User: The target is a bacterial Wzt C-terminal domain-containing protein, and the binder is a nanobody, each numbered sequentially along its chain.

Target: MDIQIAALCDAATDSHGKLNILGTFDTINAGQLPAVHPQCSIALRLVFNKMEEGHKELKLTFVDEDGKLVMPSIDIPVDVQVPDDTSFISRNFIINIQQLRFERAGHFGIDIALAGHHVGSIPLLVRHTAAAQPPQDA

Starting binder: QVQLVESGGGLVRTGGSLRLSCAASGSISSIYVTKWYRQAPGLQREWIATITSFNLVYYASSVEGRFTGSRENEETVYLYLNNLEPEDTAVYYCEVRDPLTAETYWGQGTQVTVSS

Here is the predicted structure of the unmutated complex.
């Protein structure tokens, strides 16, 4: 199995097996903490060969730099069937996240596991950007 | 039950190298973040490195450029100690947190001694 695409993005859609991705990002700049990111998506495209047919579980685990969950783990059952006339099949996964909450700035990550084994990851930096107000005349 | 075992410590001359390992056993199915600490006699435990499953490894300024961390697999993490100095003499510990239970686990430590 190969990960062809793994990204955080503003939005993603699947058009007849074509994965559309809008606005990939790896950093959130927050003016206040705790911060809430209203909407984003995880977009994945996995490629399976004929030796990989069968039922599998895809698990996404979103953790902070201390190893604590940011949100509950996402478990997705996957049934891989590779047609006789091809040597591979591609599968797209789109996970929409609303109201993603961060208690602190720092490094975060999404661990990607298939059938209980780590296969890839998506990093995220949450940065606290305190804007200094310009001096004001008293 | 989860057990963490550090190994790879020993006596080495100034400028030498060691490879430390942190291995988990028991009920932890995956390690996402491992932290390395050290404690010299009479001093407080000092954070020195964080190794993640999401392609980030970062170090305290005191060891950056000399120490390198890597994840071997879901149960084992390495810390490579290069260009060792006598001030690196300490007991080295790894810390792992279970993401589901939020429980923190520590190993028993491995002694690193750097001679002049």
């Amino acid at each position: 199995m190969d990960i062809q695409i793994a990204a955080l993005c503003d939005a993603a859609t699947d058009s007849h097996g074509k994965l559309n991705i809008l606005g990939t990002f790896d950093t959130i700049n927050a003016g206040q903490l705790p911060a809430v990111h209203p909407q984003c998506s995880i977009a994945l495209r996995l490629v399976f060969n004929k030796m990989e047919e069968g039922h599998k579980e895809l698990k996404l685990t979103f953790v902070d730099e201390d190893g604590k969950l940011v949100m509950p783990s996402i478990d997705i059952p996957v049934d891989v069937q590779v047609p006789d006339d091809t040597s591979f099949i591609s599968r797209n996964f789109i996970i929409n996240i609303q109201q993603l909450r961060f208690e602190r700035a720092g490094h975060f990550g999404i661990d990607i596991a298939l059938a209980g084994h780590h296969v890839g990851s998506i990093p995220l930096l949450v940065r606290h950007t305190a804007a200094a107000q310009p001096p004001q005349d008293a | 039950q989860v057990q963490l075992v550090e190994s790879g410590g020993g006596l080495v001359r100034t400028g030498g190298s060691l490879r430390l390992s942190c291995a988990a056993s028991g009920s932890i199915s995956s390690i996402y973040v491992t932290k390395w600490y050290r404690q010299a006699p009479g001093l407080q435990r000092e954070w020195i490195a964080t190794i993640t499953s999401f392609n980030l490894v970062y170090y305290a300024s005191s060891v950056e450029g000399r120490f390198t961390g890597s994840r071997e697999n879901e149960e084992t993490v390495y810390l490579y100690l290069n260009n060792l100095e006598p001030e690196d003499t300490a007991v080295y510990y790894c810390e792992v947190r279970d993401p589901l239970t939020a429980e923190t686990y520590w190993g028993q430590g491995t002694q690193v001694t750097v001679s002049s």

Advisor: None of these binders has been made or tested, so all structures and binding effects are predictions.

User: How does predicted affinity change with the binder replacements Y58H and R97E?

Advisor: It falls, and the mutant has no reliable placement on the target. In the starting binder, Y58 in CDR2 hydrogen-bonds to target E65, while R97 in CDR3 grazes target D66 and G67. Histidine may be too short for that bond, and glutamate may be repelled by D66.

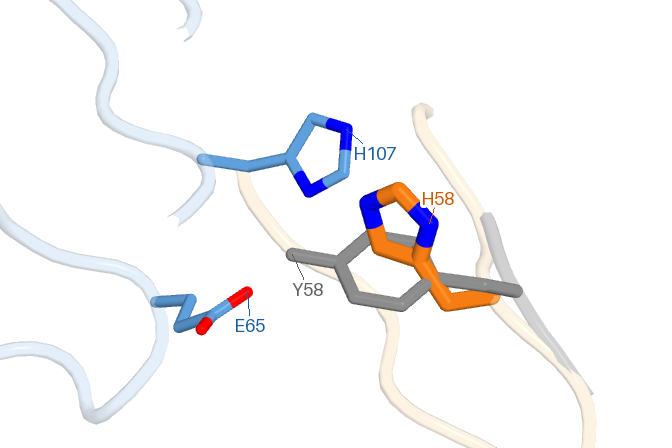
Y58H overlaid on the earlier pose near target E65 and H107, with the old side chain gray, the new one orange and target residues blue. Only one of the repeated predictions is pictured each time, with dashes for its possible hydrogen bonds; the text counts only contacts that most of the models share.

User: I only have budget for mutants that improve binding. Does Y32F with S53T qualify?

Advisor: It doesn't; predicted binding goes down. Binder Y32 in CDR1 rests against target T61, V63 and D111, and binder S53 in CDR2 hydrogen-bonds to D111. Losing a hydroxyl or adding a methyl could disturb this patch, but the mutant's position is too uncertain to tell.

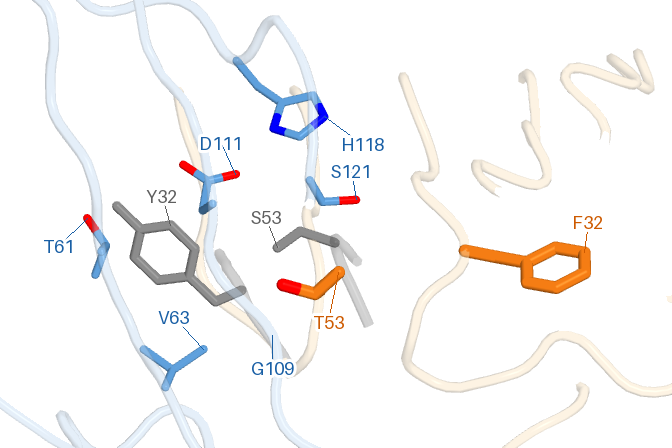
Y32F and S53T near target T61, V63 and D111.

User: What do K35M and Y58F do to affinity?

Advisor: They lower predicted affinity, leaving no clear binding mode. Methionine cannot keep binder K35's salt bridge to target D66, and phenylalanine lacks the hydroxyl that bonds to target E65. Either loss at this acidic loop could be responsible.

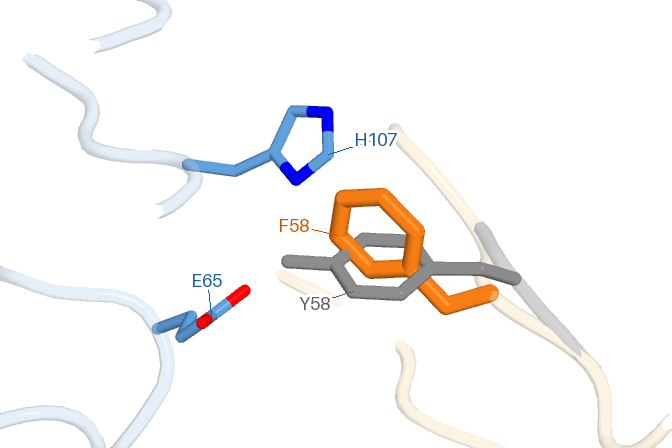
Y58F overlaid on the earlier pose beside target E65 and H107.

User: Is S53W with R97Y favourable or unfavourable for binding?

Advisor: Unfavourable, by prediction. A bulky tryptophan replaces the serine bonded to target D111, and tyrosine removes a positive charge near target D66. Crowding is plausible, though the new contacts cannot be established.

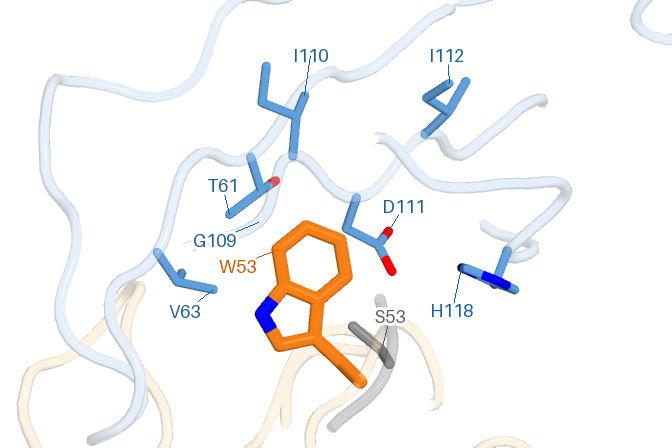
S53W overlaid on the earlier pose near target V63, G109 and D111.

User: Is binding enhanced by F54Y?

Advisor: No, it is predicted to be diminished. Binder F54 in CDR2 lies against target strand residues V63, F108 and G109. Tyrosine adds only a hydroxyl, yet the mutant finds no dependable fit, and the contacts don't explain why.

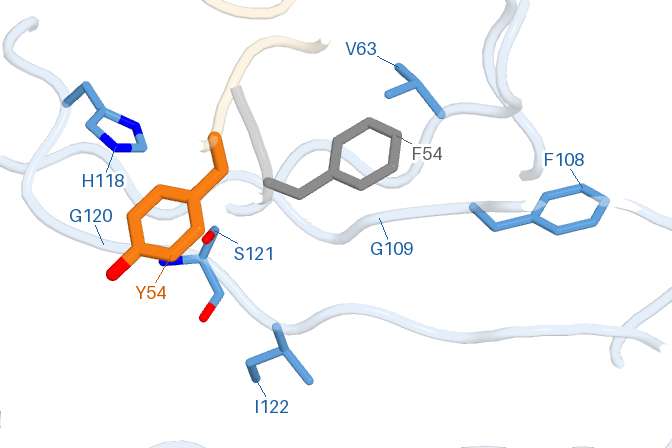
F54Y overlaid on the earlier pose near target V63, F108 and G109.

User: Is S53I with P99R worth pursuing?

Advisor: No, it is expected to bind worse. Isoleucine cannot make serine's hydrogen bond to target D111. In CDR3, a long, charged arginine replaces the rigid proline touching target L69, which may loosen the binder's loop. The resulting geometry is uncertain.

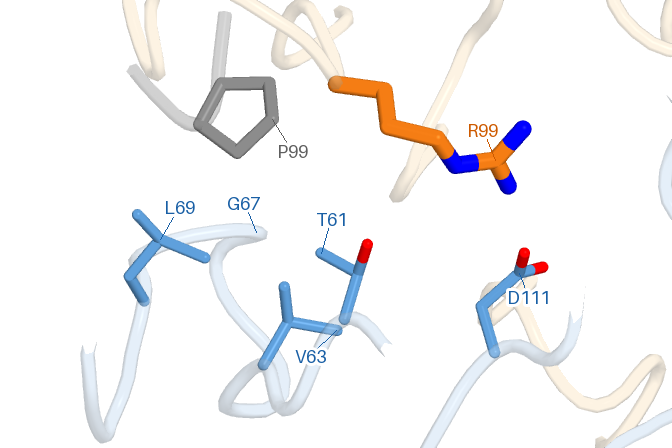
P99R overlaid on the earlier pose near target V63, G67 and L69.

User: Describe the change in predicted affinity from V33Y and R97S.

Advisor: Predicted affinity falls, with no well-defined complex. Binder V33 in CDR1 sits against target E65, D66 and G67, where tyrosine may not fit. Serine also gives up arginine's charge near that loop, so the cause could be either.

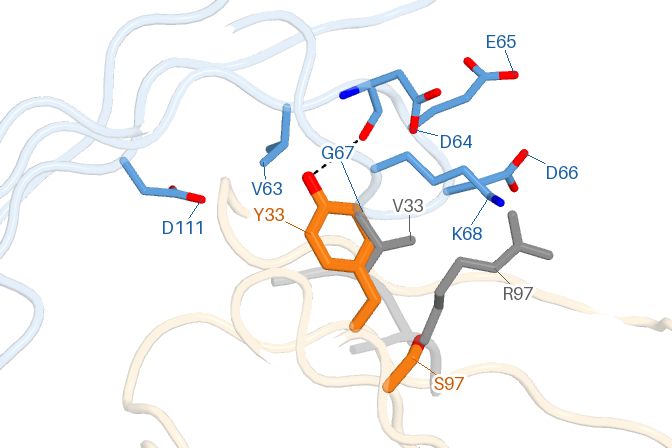
V33Y and R97S beside target E65, D66 and G67.

User: Does N55G with P99R earn a place in my budget?

Advisor: It doesn't; computed binding goes down. Glycine removes the CDR2 side chain that hydrogen-bonds to target S121, and arginine again replaces the proline against target L69. Neither P99R mutant docks convincingly, but each carries a second replacement that could be to blame.

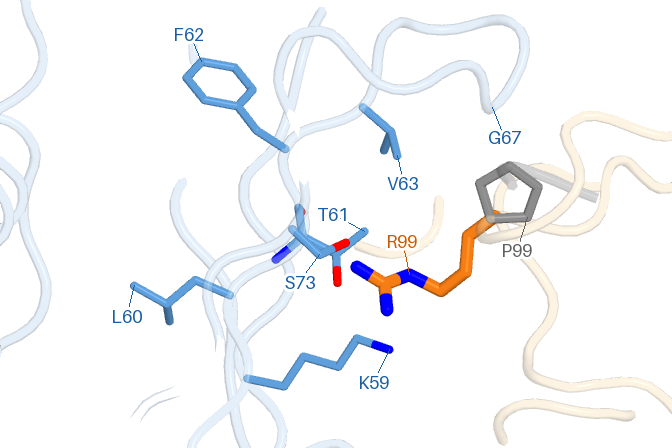
P99R overlaid on the earlier pose near target K59, T61 and V63.

User: What do I31A and F54Y together do to affinity?

Advisor: They raise predicted affinity greatly, and both carry forward in the best design so far. Binder I31 in CDR1 has no steady contact, whereas A31 nestles against target T61 and D111. Binder Y54 keeps the phenylalanine's contacts, adds target H107, and hydrogen-bonds to the backbone of target E65 and H107. Binder S30 and E74 gain hydrogen bonds to target D111 and H117 respectively, while binder Y32 and V33 lose some packing.

Since F54Y alone fares worse, I31A makes the difference between those two mutants. The smaller side chain probably lets CDR1 settle differently against the target's strands.

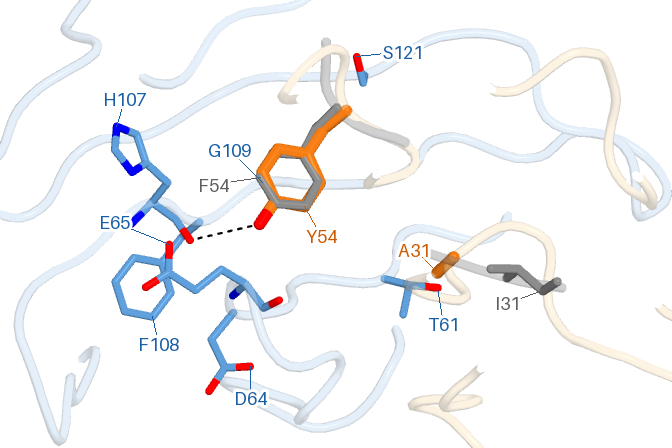
I31A and F54Y with target T61, E65, H107 and F108.

User: State whether Y54F with D98E is favourable or unfavourable.

Advisor: Favourable in the predictions, so this becomes the best design so far. Binder F54 loses the hydroxyl's bonds but stays on the same patch and also touches target D64. Binder Y58 gains a hydrogen bond to target H107, and binder L100 leaves target T61. In CDR3, E98 only brushes target G67, as D98 does. These contacts don't clearly explain the gain.

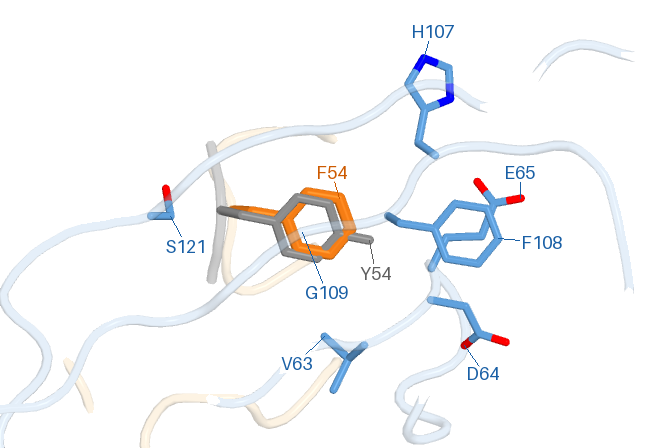
Y54F among target V63, D64, H107 and F108.

User: Do T52H and F54V enhance binding?

Advisor: No, modelled binding is diminished. Binder T52 in CDR2 leans on target E65, whereas H52 reaches target V63 and G109 and bonds to the D64 backbone. Binder V54 leaves the aromatic ring's patch and contacts target S121. Histidine apparently fills part of the vacancy without making up for the ring.

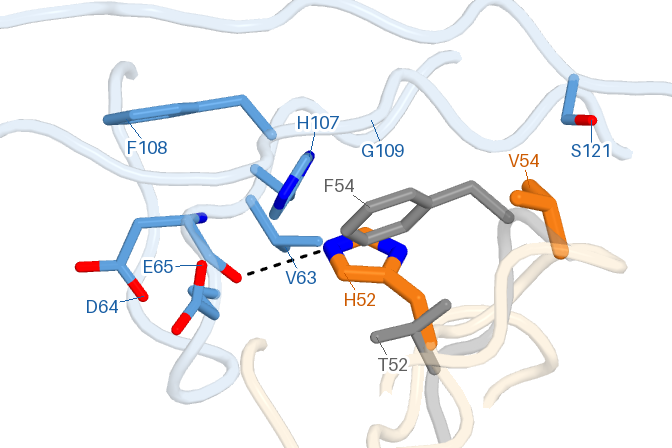
T52H and F54V with target V63, D64, G109 and S121.

User: Is the mutant with F54W and R97Y worth pursuing?

Advisor: Not for binding, which is predicted to be about unchanged, so neither replacement is kept. Binder W54 still covers target V63, F108 and G109, but loses D64 and H107. Binder Y97 touches target G67 without arginine's hydrogen bond to its backbone or contact with target K68. Binder Y58 also loses its bond to target H107. The larger rings may offset these losses.

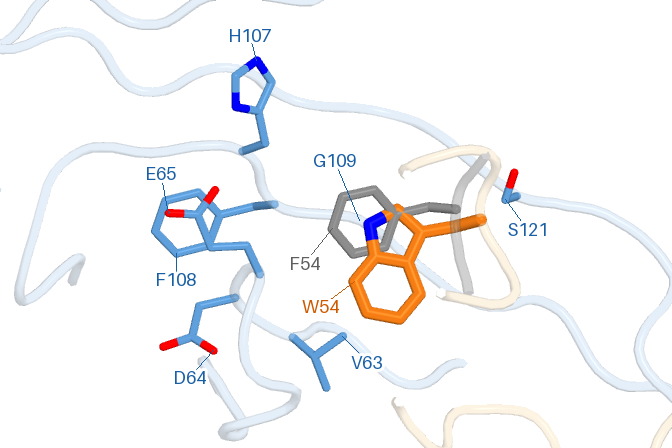
F54W near target V63, H107, F108 and G109.

User: How does predicted affinity respond to S53M and R97H?

Advisor: It falls. Binder S53 only skims the target in the best design so far, while M53 presses against target V63, G109, I110 and D111. However, binder F54 loses contact with V63, and binder H97 lacks the bond to target G67. Methionine may be competing with its aromatic neighbour for space.

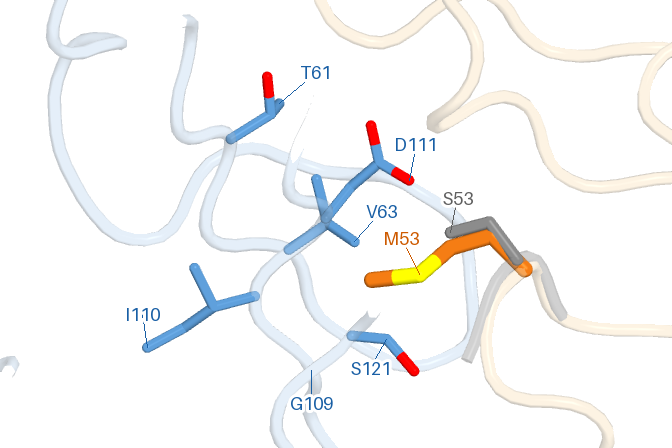
S53M with target V63, G109, I110 and D111.

User: Does A31S with T52K qualify for my budget?

Advisor: It doesn't; predicted binding drops sharply, and no trustworthy arrangement emerges. Serine adds polarity where binder A31 meets target T61 and D111. Lysine might seem suited to target E65, which binder T52 touches, but it may be too long for that spot. The two effects cannot be separated.

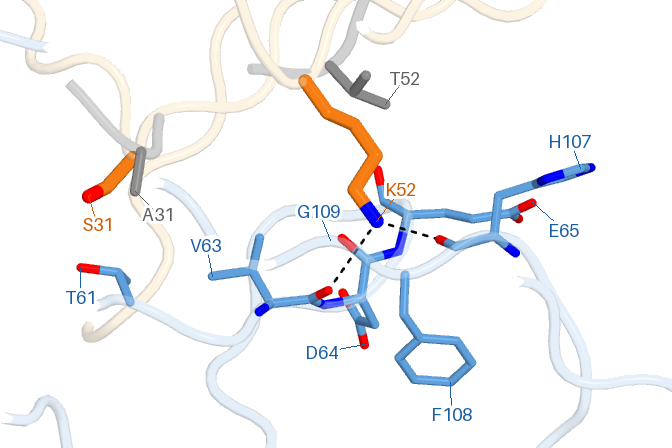
A31S and T52K near target T61, V63 and E65.

User: What do F54Y and L56F do to affinity?

Advisor: They raise predicted affinity, and both join the best design so far. Binder Y54 regains its bonds to the backbone of target E65 and H107. In CDR2, L56 touches only target H107, whereas the broader F56 spans H107 and E65. Binder Y58 shifts its hydrogen bond from H107 to E65, and binder R97 loses contact with target K68. The new rings may suit this patch jointly, but neither can be credited alone.

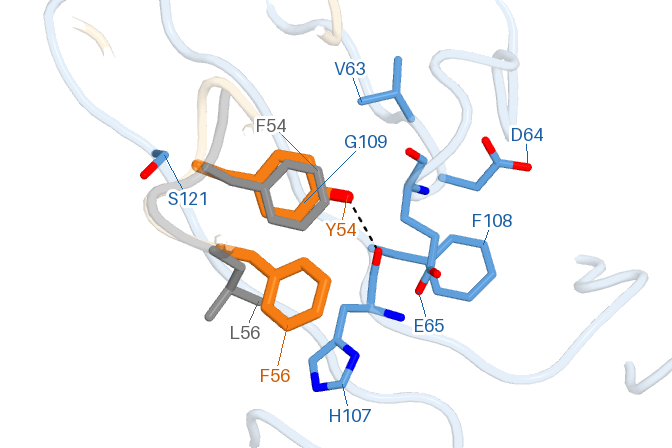
F54Y and L56F with target V63, E65 and H107.

User: Is Y58K favourable or unfavourable?

Advisor: Favourable for predicted binding, and it is kept. Binder Y58 lies against target E65 and hydrogen-bonds to it, while K58 forms a salt bridge with it. This lone replacement accounts for the gain, probably because a flexible, positive side chain complements the acidic loop.

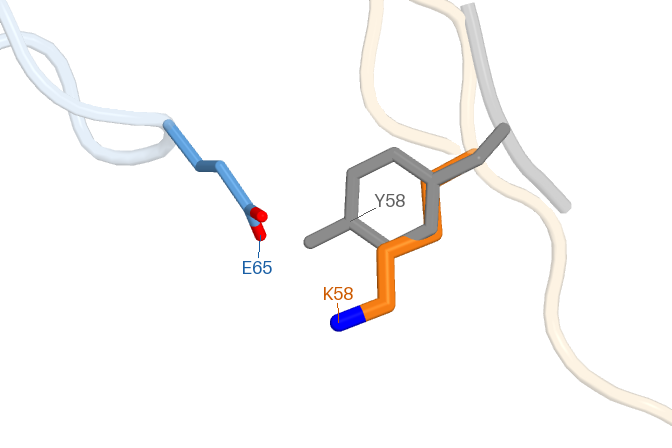
Y58K beside target E65.

User: Which design is best overall?

Advisor: The one carrying I31A, F54Y, L56F, Y58K and D98E. It is predicted to bind far better than the start, with a confidently modelled interface.

Final binder: QVQLVESGGGLVRTGGSLRLSCAASGSISSAYVTKWYRQAPGLQREWIATITSYNFVKYASSVEGRFTGSRENEETVYLYLNNLEPEDTAVYYCEVREPLTAETYWGQGTQVTVSS

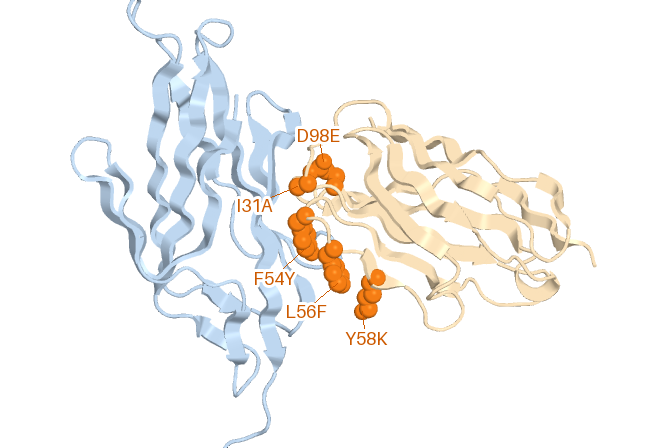
The final complex, with the target pale blue, the binder pale orange and side chains that differ from the start as orange spheres.

User: What does this target want from a binder?

Advisor: The predictions favour positive charges facing its acidic loop, with binder K35 paired to target D66 and binder K58 to target E65. Binder V33, R97 and P99 line the same loop around target G67.

On the strands, they favour small residues near target D111: alanine at binder position 31 and hydrogen-bonding serines at 30 and 53. The framework's E74 bonds to the backbone of target H118. The target patch of V63, H107, F108 and G109 suits an aromatic ring at binder position 54, with F56 alongside, though the choice of ring seems to depend on the surrounding sequence.

The predictions argue against bulk at binder positions 33, 52 and 53, valine at 54, arginine at 99 and loss of the charge at 35, although each of these warnings comes from paired replacements.